Building a tighter interface on a greasy, charge-edged helical surface

A mostly helical protein surface poses a mixed chemical problem. Its nonpolar patches reward side chains that fill space and keep water out, while the charged residues around them reward partners of opposite charge and punish like ones. A binder has to satisfy both at once, and a change that helps one neighbor can disturb another. The target here is a nuclear transport factor 2 family protein from Mycobacteriales, and the binder is a 77-residue minibinder. Structures and binding effects alike are computed estimates, and none has been tested in the laboratory.

Target sequence: MGTQGAASGRHPFQCAIEAKDFDALARSLREDVVFYAPIRFQPFQGPDQALGAMALAAPAFAFQPGFRYTRSFRGGQSLALFFEAQLQGKSLEGVDLLVVDDQDKVAELRVMMRPFTALCDLVSVTGAMLESARSSPSEPREASKVALFRASQGEMFTSLSNRRSQLLEVVD
Starting binder sequence: MTDDEVLEKVIAKFDQLSALADQAIADGDRAKLNKLWGQARDVVIKGGNYFINDLIKLSKVAKRGSEVMTKIEEALQ

Predicted complex (target, then binder):
Amino acid sequence: MGTQGAASGRHPFQCAIEAKDFDALARSLREDVVFYAPIRFQPFQGPDQALGAMALAAPAFAFQPGFRYTRSFRGGQSLALFFEAQLQGKSLEGVDLLVVDDQDKVAELRVMMRPFTALCDLVSVTGAMLESARSSPSEPREASKVALFRASQGEMFTSLSNRRSQLLEVVD
Amino acid sequence: MTDDEVLEKVIAKFDQLSALADQAIADGDRAKLNKLWGQARDVVIKGGNYFINDLIKLSKVAKRGSEVMTKIEEALQ
Repeated sequence: MGTQGAASGRHPFQCAIEAKDFDALARSLREDVVFYAPIRFQPFQGPDQALGAMALAAPAFAFQPGFRYTRSFRGGQSLALFFEAQLQGKSLEGVDLLVVDDQDKVAELRVMMRPFTALCDLVSVTGAMLESARSSPSEPREASKVALFRASQGEMFTSLSNRRSQLLEVVD
Repeated sequence: MTDDEVLEKVIAKFDQLSALADQAIADGDRAKLNKLWGQARDVVIKGGNYFINDLIKLSKVAKRGSEVMTKIEEALQ
């Protein structure tokens, strides 16, 4: 498997994903990377939080057969990498939007995906992985990923009472 | 009301929507199926907002919602 992202014109992040190489993926990130995941507005800050979130998401679809980058666009230090994939037998597509620095490290990753039910399946699969790891941590890497993701979940709460009322309106 | 109890209400609603979808499929009622899809979507969105910081409970909402919505989507193909 080639490791020459720059020589082939592909960014090391793209190469790491295509090679299903999580260690190379981690090395492609800047120390203070900001990751905007598609399922929530608040980002993950720094490689520990970002890697924790990616350690759940990558096995769900990016490291599965059928994932491929399709079109790419680059303007200056911004890079858009469109992809297609499968999750739970359903087709999905999206884009990895990268901002890289002068050392070609990823400073910002933003991921958008469609359709809506693919996002639901992503949440379903990653939550199941987290629940399984809590119950029976059997490998250091699995337990480490879950611990990093759990520790990295920051929250900004305004009113859970208001959100509860809105939810109960549609389920009662 | 505890979060476990809130989750139980959410799951019960998806069960209700699933049964209504089964009937709408049997009746060939495409307008009803579209409305039920929207109702399932709304439960997922509001459940997601409530459980955003509890990935395990969030995943259970997403799983049941996706099952209902996918069944409806396949019937509308």

The target's site is built mainly from helices. Phe116, Cys120, Val123, Leu130, Leu167 and Val170 supply nonpolar surface, Gly127 leaves open space, and Lys90, Asp121, Glu131, Arg163, Arg164 and Asp172 supply charge. The binder meets this surface with three helices. On the first, its Lys9 forms a salt bridge with the target's Asp172. The second, including binder residues 41 to 50, lies against the target's Phe116 and the stretch from Arg163 to Val171. The third, which includes binder residues 55 to 73, runs along the target's Phe116 to Arg134. Each design below is made from the reference, meaning the best design so far, and replaces it only if its predicted binding is better. The starting binder is the first reference.

The outcome of p.Leu55Gln/p.Glu73Tyr is a large predicted loss of binding to the target, so the reference stays. Both positions are on the binder's third helix. Leu55 lies against the target's Gly127, Leu130 and Phe149, while Glu73 only grazes the target's Thr117. The model finds no dependable placement for the changed binder, so there are no new contacts to read. Polar Gln probably suits the nonpolar surroundings of position 55 less well than Leu, but the two changes are not separated.

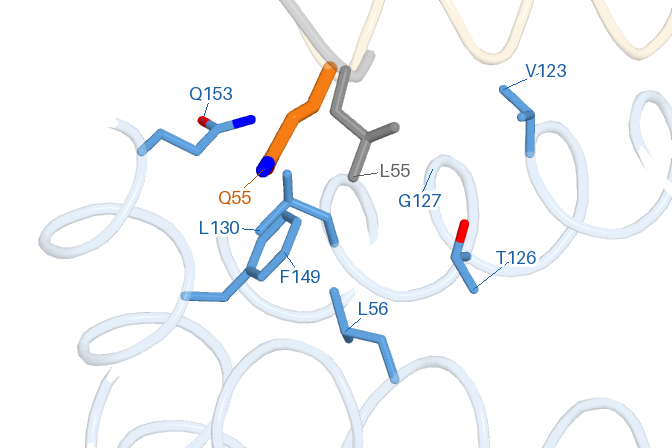
Close-up of p.Leu55Gln laid onto the earlier design's pose, with the old side chain gray, the new one orange, and the target's Leu56, Val123, Thr126, Gly127, Leu130, Phe149 and Gln153 blue. Here and below, any dashes link polar atoms that lie close in one sampled model; some don't hold up in repeat predictions, and the text doesn't count them.

In comparison to the reference, the binder carrying p.Ala62Val/p.Lys63Arg shows a large predicted loss of affinity for the target, and it is set aside. Ala62, on the third helix, sits against the target's Cys120 and Val123, and neighboring Lys63 makes only marginal contact with the target's Ser124. Again the model gives no reliable docked arrangement. Val is bulkier than Ala and may crowd a close-fitting spot, though Arg at 63 could also contribute.

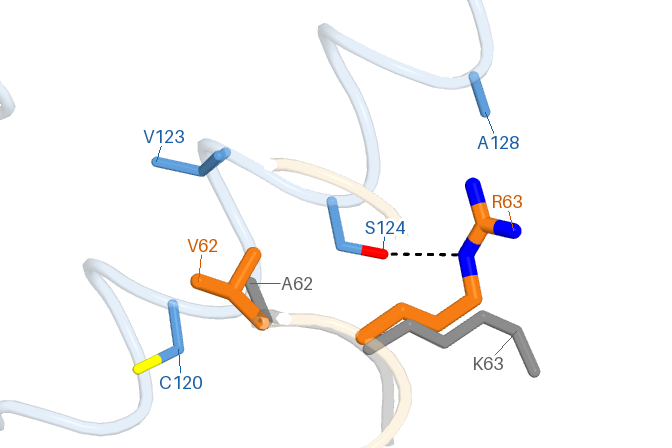
Close-up of p.Ala62Val/p.Lys63Arg with the target's Cys120, Val123, Ser124 and Ala128.

What p.Lys46Leu produces, where the target is concerned, is weaker predicted binding, and the reference is kept. Lys46 is on the second helix, where its side chain lies along the target's Gln166, Leu167 and Val170. Leu touches the same three residues, but the binder's nearby Val43 loses its contact with the target's Val170. The swap also removes a positive charge, so extra greasiness alone does not seem to make up for what Lys provides here.

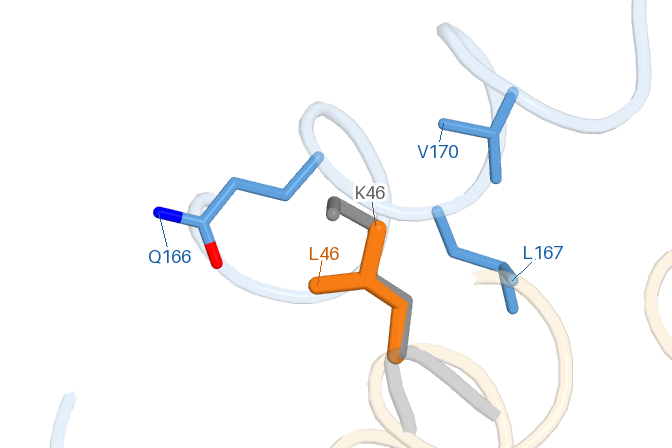
Close-up of p.Lys46Leu with the target's Gln166, Leu167 and Val170.

p.Ala62Gly/p.Met69Gln likely disfavors complex formation, with a large predicted effect, and is not carried forward. In the reference, Ala62 covers part of the target's Cys120 and Val123, and Met69, further along the same helix, rests on the target's Phe116 and Thr117. No trustworthy pose emerges for the new pair. Gly gives up a methyl group and Gln swaps a nonpolar side chain for a polar one beside an aromatic ring. Either could hurt, and this design cannot say which does.

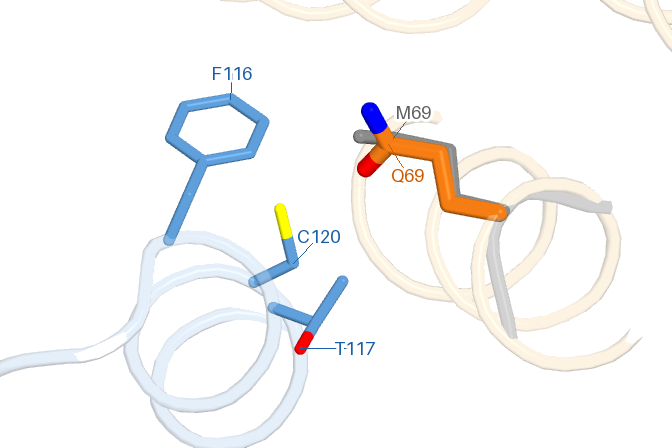
Close-up of p.Met69Gln laid onto the earlier design's pose, with the target's Phe116, Thr117 and Cys120.

The outcome of p.Ile45Trp/p.Ser66Asp is a large predicted loss of binding to the target, leaving the reference in place. Ile45, on the second helix, contacts the target's Phe116. Ser66, on the third, hydrogen-bonds to the target's Lys90 and Asp121. The modeled complex is too uncertain to show what replaces these contacts. An Asp at 66 could attract the target's Lys90 but would repel its Asp121, and Trp at 45 is much larger than Ile, so the cause remains shared between them.

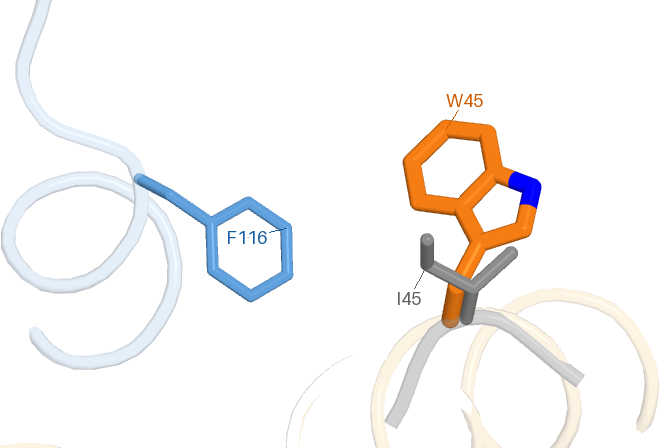
Close-up of p.Ile45Trp laid onto the earlier design's pose, with the target's Phe116.

In comparison to the reference, the binder carrying p.Ala62Ser shows a predicted loss of affinity for the target, and the reference remains. This design changes position 62 alone. Ser still touches the target's Cys120 and Val123, and the binder's Asn49 even gains contact with the target's Arg163. The contact list therefore does not account for the loss. One plausible reason is that Ser brings a polar hydroxyl to a largely nonpolar spot.

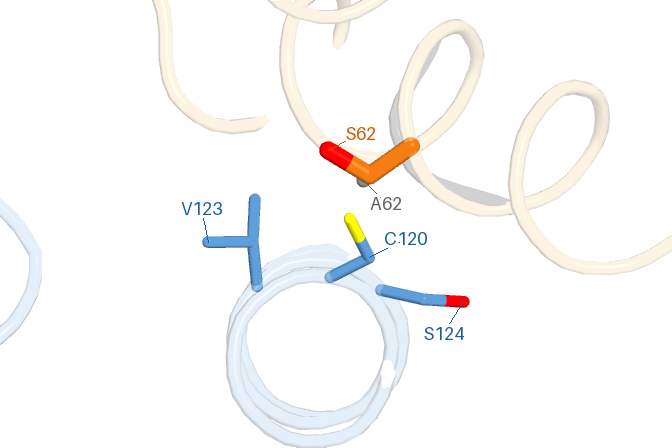
Close-up of p.Ala62Ser with the target's Cys120, Val123 and Ser124.

What p.Val44Lys/p.Asn53Met produces, where the target is concerned, is much weaker predicted binding, so neither change is kept. Val44, on the second helix, sits against the target's Phe116. Asn53, in the loop that follows, lies only at the edge of contact with the target's Arg40, Gln153, Gly154 and Glu155. The model does not commit to a binding arrangement for this pair. Placing a charged Lys where a nonpolar Val met an aromatic ring is a likely cost, but the part played by Met53 is unknown.

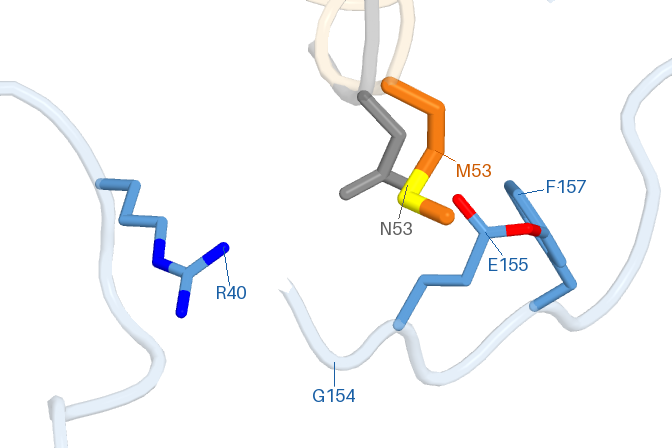
Close-up of p.Asn53Met laid onto the earlier design's pose, with the target's Arg40, Gly154, Glu155 and Phe157.

p.Leu55Lys likely disfavors complex formation, and the predicted loss is large, so the reference is unchanged. Here position 55 is altered on its own. Leu55 meets the target's Gly127, Leu130 and Phe149, and with Lys in its place the model no longer offers a credible pose. A positive charge is probably costly to bury among these mostly nonpolar neighbors.

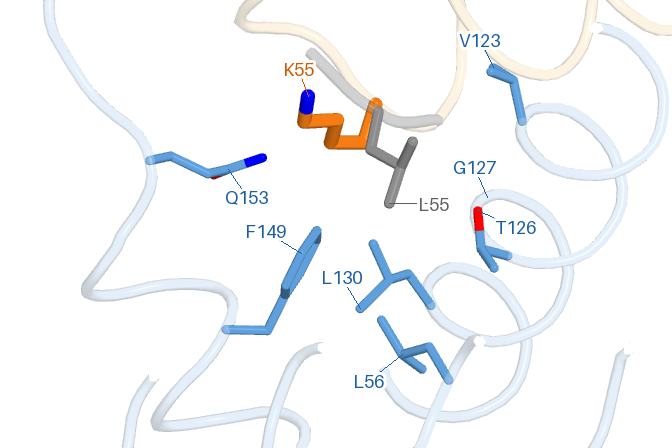
Close-up of p.Leu55Lys with the target's Leu56, Val123, Thr126, Gly127, Leu130, Phe149 and Gln153.

The outcome of p.Ile52Gln/p.Ala62Trp is a large predicted loss of binding to the target, and the reference holds. Ile52, in the loop between the second and third helices, touches the target's Arg40, and Ala62 sits against the target's Cys120 and Val123. The complex cannot be placed with any assurance once both are changed. Trp is far larger than Ala, so crowding at 62 is a reasonable suspicion, but Gln52 changes at the same time.

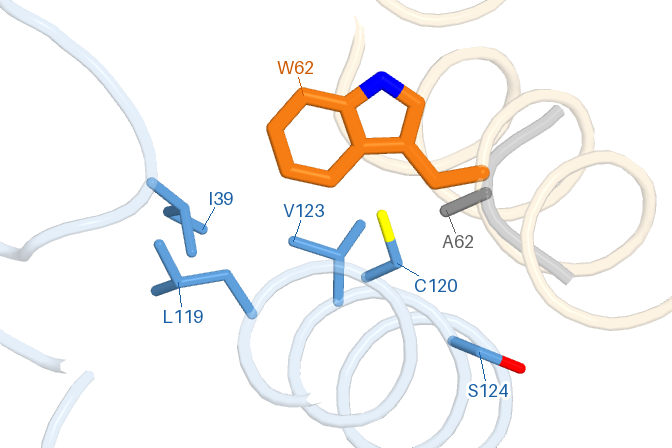
Close-up of p.Ala62Trp with the target's Ile39, Leu119, Cys120, Val123 and Ser124.

In comparison to the reference, the binder carrying p.Met1Glu/p.Lys60Asn shows a predicted loss of affinity for the target, so it goes no further. At the start of the chain, the backbone hydrogen bond from position 1 to the target's Arg164 survives, but Met1's contact with the target's Leu168 disappears. On the third helix, Lys60 had a salt bridge with the target's Glu131, and Asn60 has no steady contact at all. The binder's Ser59 gains a hydrogen bond to the backbone of the target's Ser124 while losing its packing there and on Val123. The lost salt bridge is a plausible cost, though the two changes are not told apart.

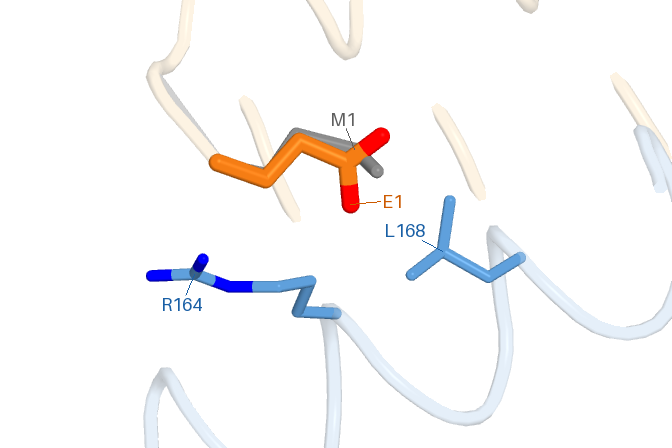
Close-up of p.Met1Glu with the target's Arg164 and Leu168.

What p.Leu58Ile/p.Ser59Leu produces, where the target is concerned, is much weaker predicted binding, and the reference is retained. Leu58 touches the target's Val123, while Ser59 lies against the target's Val123, Ser124 and Gly127. With both replaced, the modeled pose is unreliable. Ile is close to Leu in size and greasiness, whereas Leu at 59 is much bulkier than Ser and may not fit, but that remains a guess from a paired change.

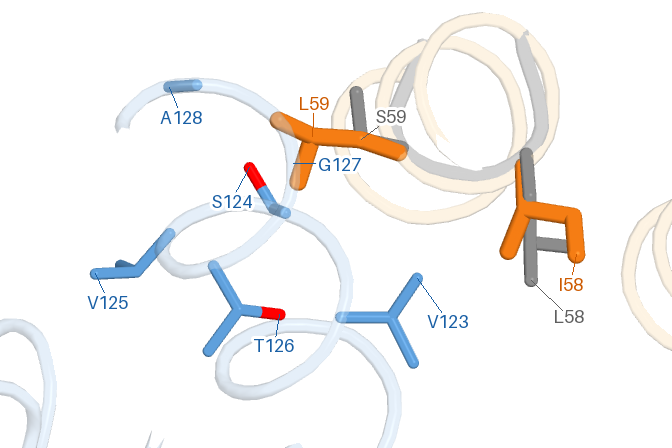
Close-up of p.Leu58Ile/p.Ser59Leu laid onto the earlier design's pose, with the target's Val123, Ser124, Val125, Thr126, Gly127 and Ala128.

p.Leu58Ala/p.Ala62Gly likely disfavors complex formation, again with a large predicted effect, and the reference carries on. The two residues are one helical turn apart and both face the target's Val123, with Ala62 also reaching Cys120. The model yields no settled arrangement. Both changes remove nonpolar bulk, which probably leaves this part of the target less well covered, and their shares cannot be divided.

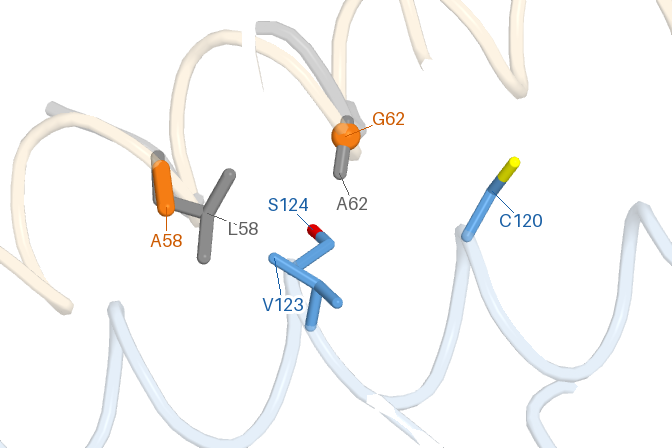
Close-up of p.Leu58Ala/p.Ala62Gly with the target's Cys120, Val123 and Ser124.

The outcome of p.Asn49Asp/p.Met69Leu is a predicted gain in binding to the target, and this design becomes the new reference. On the second helix, position 49 keeps its backbone hydrogen bond to the target's Arg163, and Asp49 also packs against that residue. On the third, Leu69 touches the same Phe116 and Thr117 that Met69 did. A negative charge beside the target's Arg163 is a sensible match, and Leu preserves the nonpolar contact, but the gain belongs to the pair.

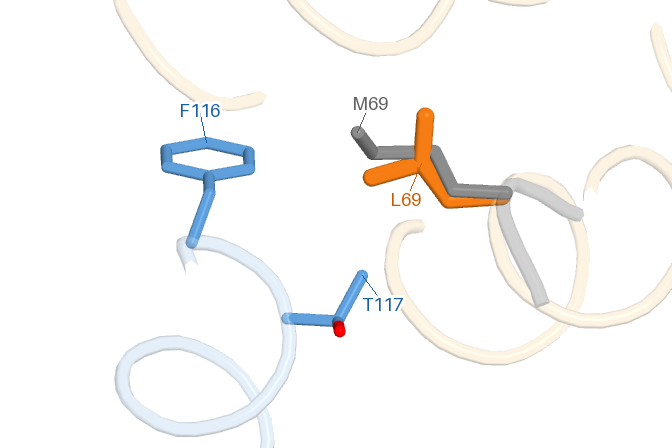
Close-up of p.Met69Leu with the target's Phe116 and Thr117.

In comparison to the new reference, the binder carrying p.Arg41Gln shows a predicted loss of affinity for the target, and Arg41 is kept. This residue, on the second helix, lies against the target's Phe116, and Gln does the same. The listed contacts do not explain the drop. Gln is shorter and uncharged, so it may cover the aromatic ring less fully.

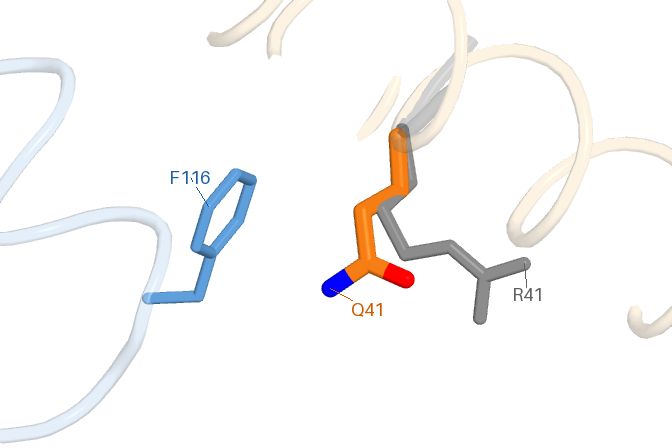
Close-up of p.Arg41Gln with the target's Phe116.

What p.Leu55Tyr produces, where the target is concerned, is much tighter predicted binding, and this design becomes the reference in turn. In the design it was made from, Leu55 contacts only the target's Leu130. Tyr55 reaches the target's Val123, Thr126, Gly127, Leu130 and Phe149, and adds a hydrogen bond to Thr126. Tyr probably works because it combines a broad aromatic ring, suited to nonpolar neighbors, with a hydroxyl that can serve the polar one.

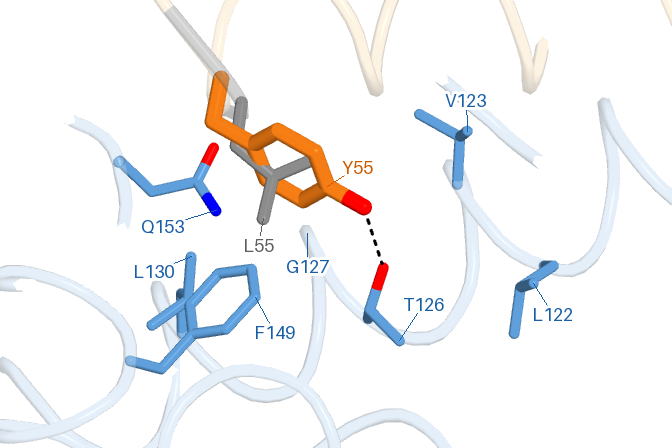
Close-up of p.Leu55Tyr with the target's Leu122, Val123, Thr126, Gly127, Leu130, Phe149 and Gln153.

p.Tyr50Gln/p.Ser59His likely disfavors complex formation, with a large predicted loss, so the reference stays as it was. Tyr50, on the second helix, packs against the target's Arg163, Arg164 and Leu167 and hydrogen-bonds to Arg164. Gln50 keeps only the packing on Arg164 and Leu167. His59 actually gains contacts, reaching the target's Ser124 and Ala128 and hydrogen-bonding to Glu131, and the binder's Val6 newly touches Arg164. These additions do not offset the damage, and losing the Tyr50 aromatic ring is a likely part of it, though the pair is not separated.

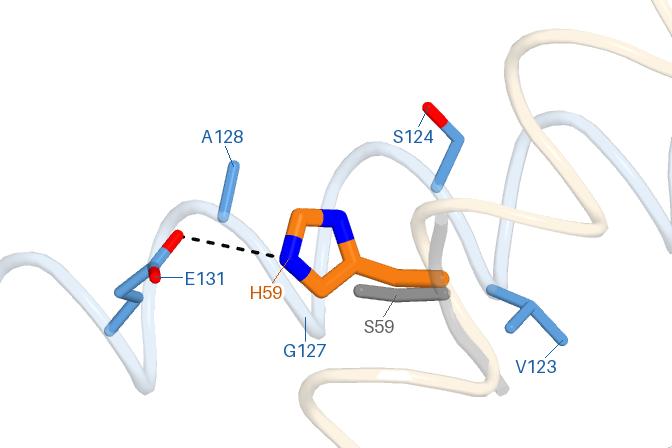
Close-up of p.Ser59His with the target's Val123, Ser124, Gly127, Ala128 and Glu131.

The best design by prediction is therefore the one carrying p.Asn49Asp/p.Leu55Tyr/p.Met69Leu, with a large computed improvement over the starting binder.

Final binder sequence: MTDDEVLEKVIAKFDQLSALADQAIADGDRAKLNKLWGQARDVVIKGGDYFINDYIKLSKVAKRGSEVLTKIEEALQ

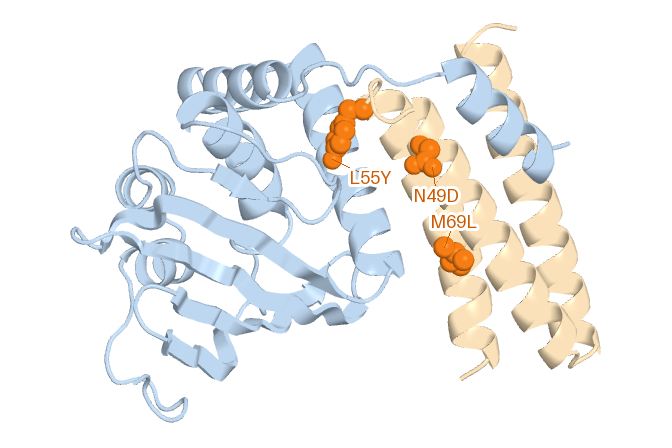
The whole final complex, with the target pale blue, the binder pale orange, and the side chains that differ from the starting binder shown as orange spheres.

Taken together, the predictions favor a binder that matches each part of this surface with a different kind of side chain. Position 55 carries the clearest lesson. Facing the target's Val123, Thr126, Gly127, Leu130 and Phe149, it favors a large aromatic residue with a polar tip. Tyr is predicted to beat Leu by a wide margin, Lys alone is strongly disfavored, and Gln fares badly in a pair.

Position 62, against the target's Cys120 and Val123, favors a small nonpolar residue. Ser alone is predicted to weaken binding, and Gly, Val and Trp all appear in designs with large losses, though always beside another change. Along the second helix, Lys46 and Arg41 are each worth keeping, since replacing either one alone is predicted to cost affinity even though its direct contacts persist.

Other lessons are more tentative. Asp49 near the target's Arg163 and Leu69 on Phe116 and Thr117 are favored as a pair. Keeping Tyr50 by the target's Arg163 and Arg164, Lys60 opposite Glu131, and nonpolar residues at 44, 45 and 58 is consistent with the results, but those positions were only changed in company. What to avoid most clearly is a charge at position 55. It is also wise not to judge a change by its contacts alone, because several designs here keep or gain contacts and are still predicted to bind less well.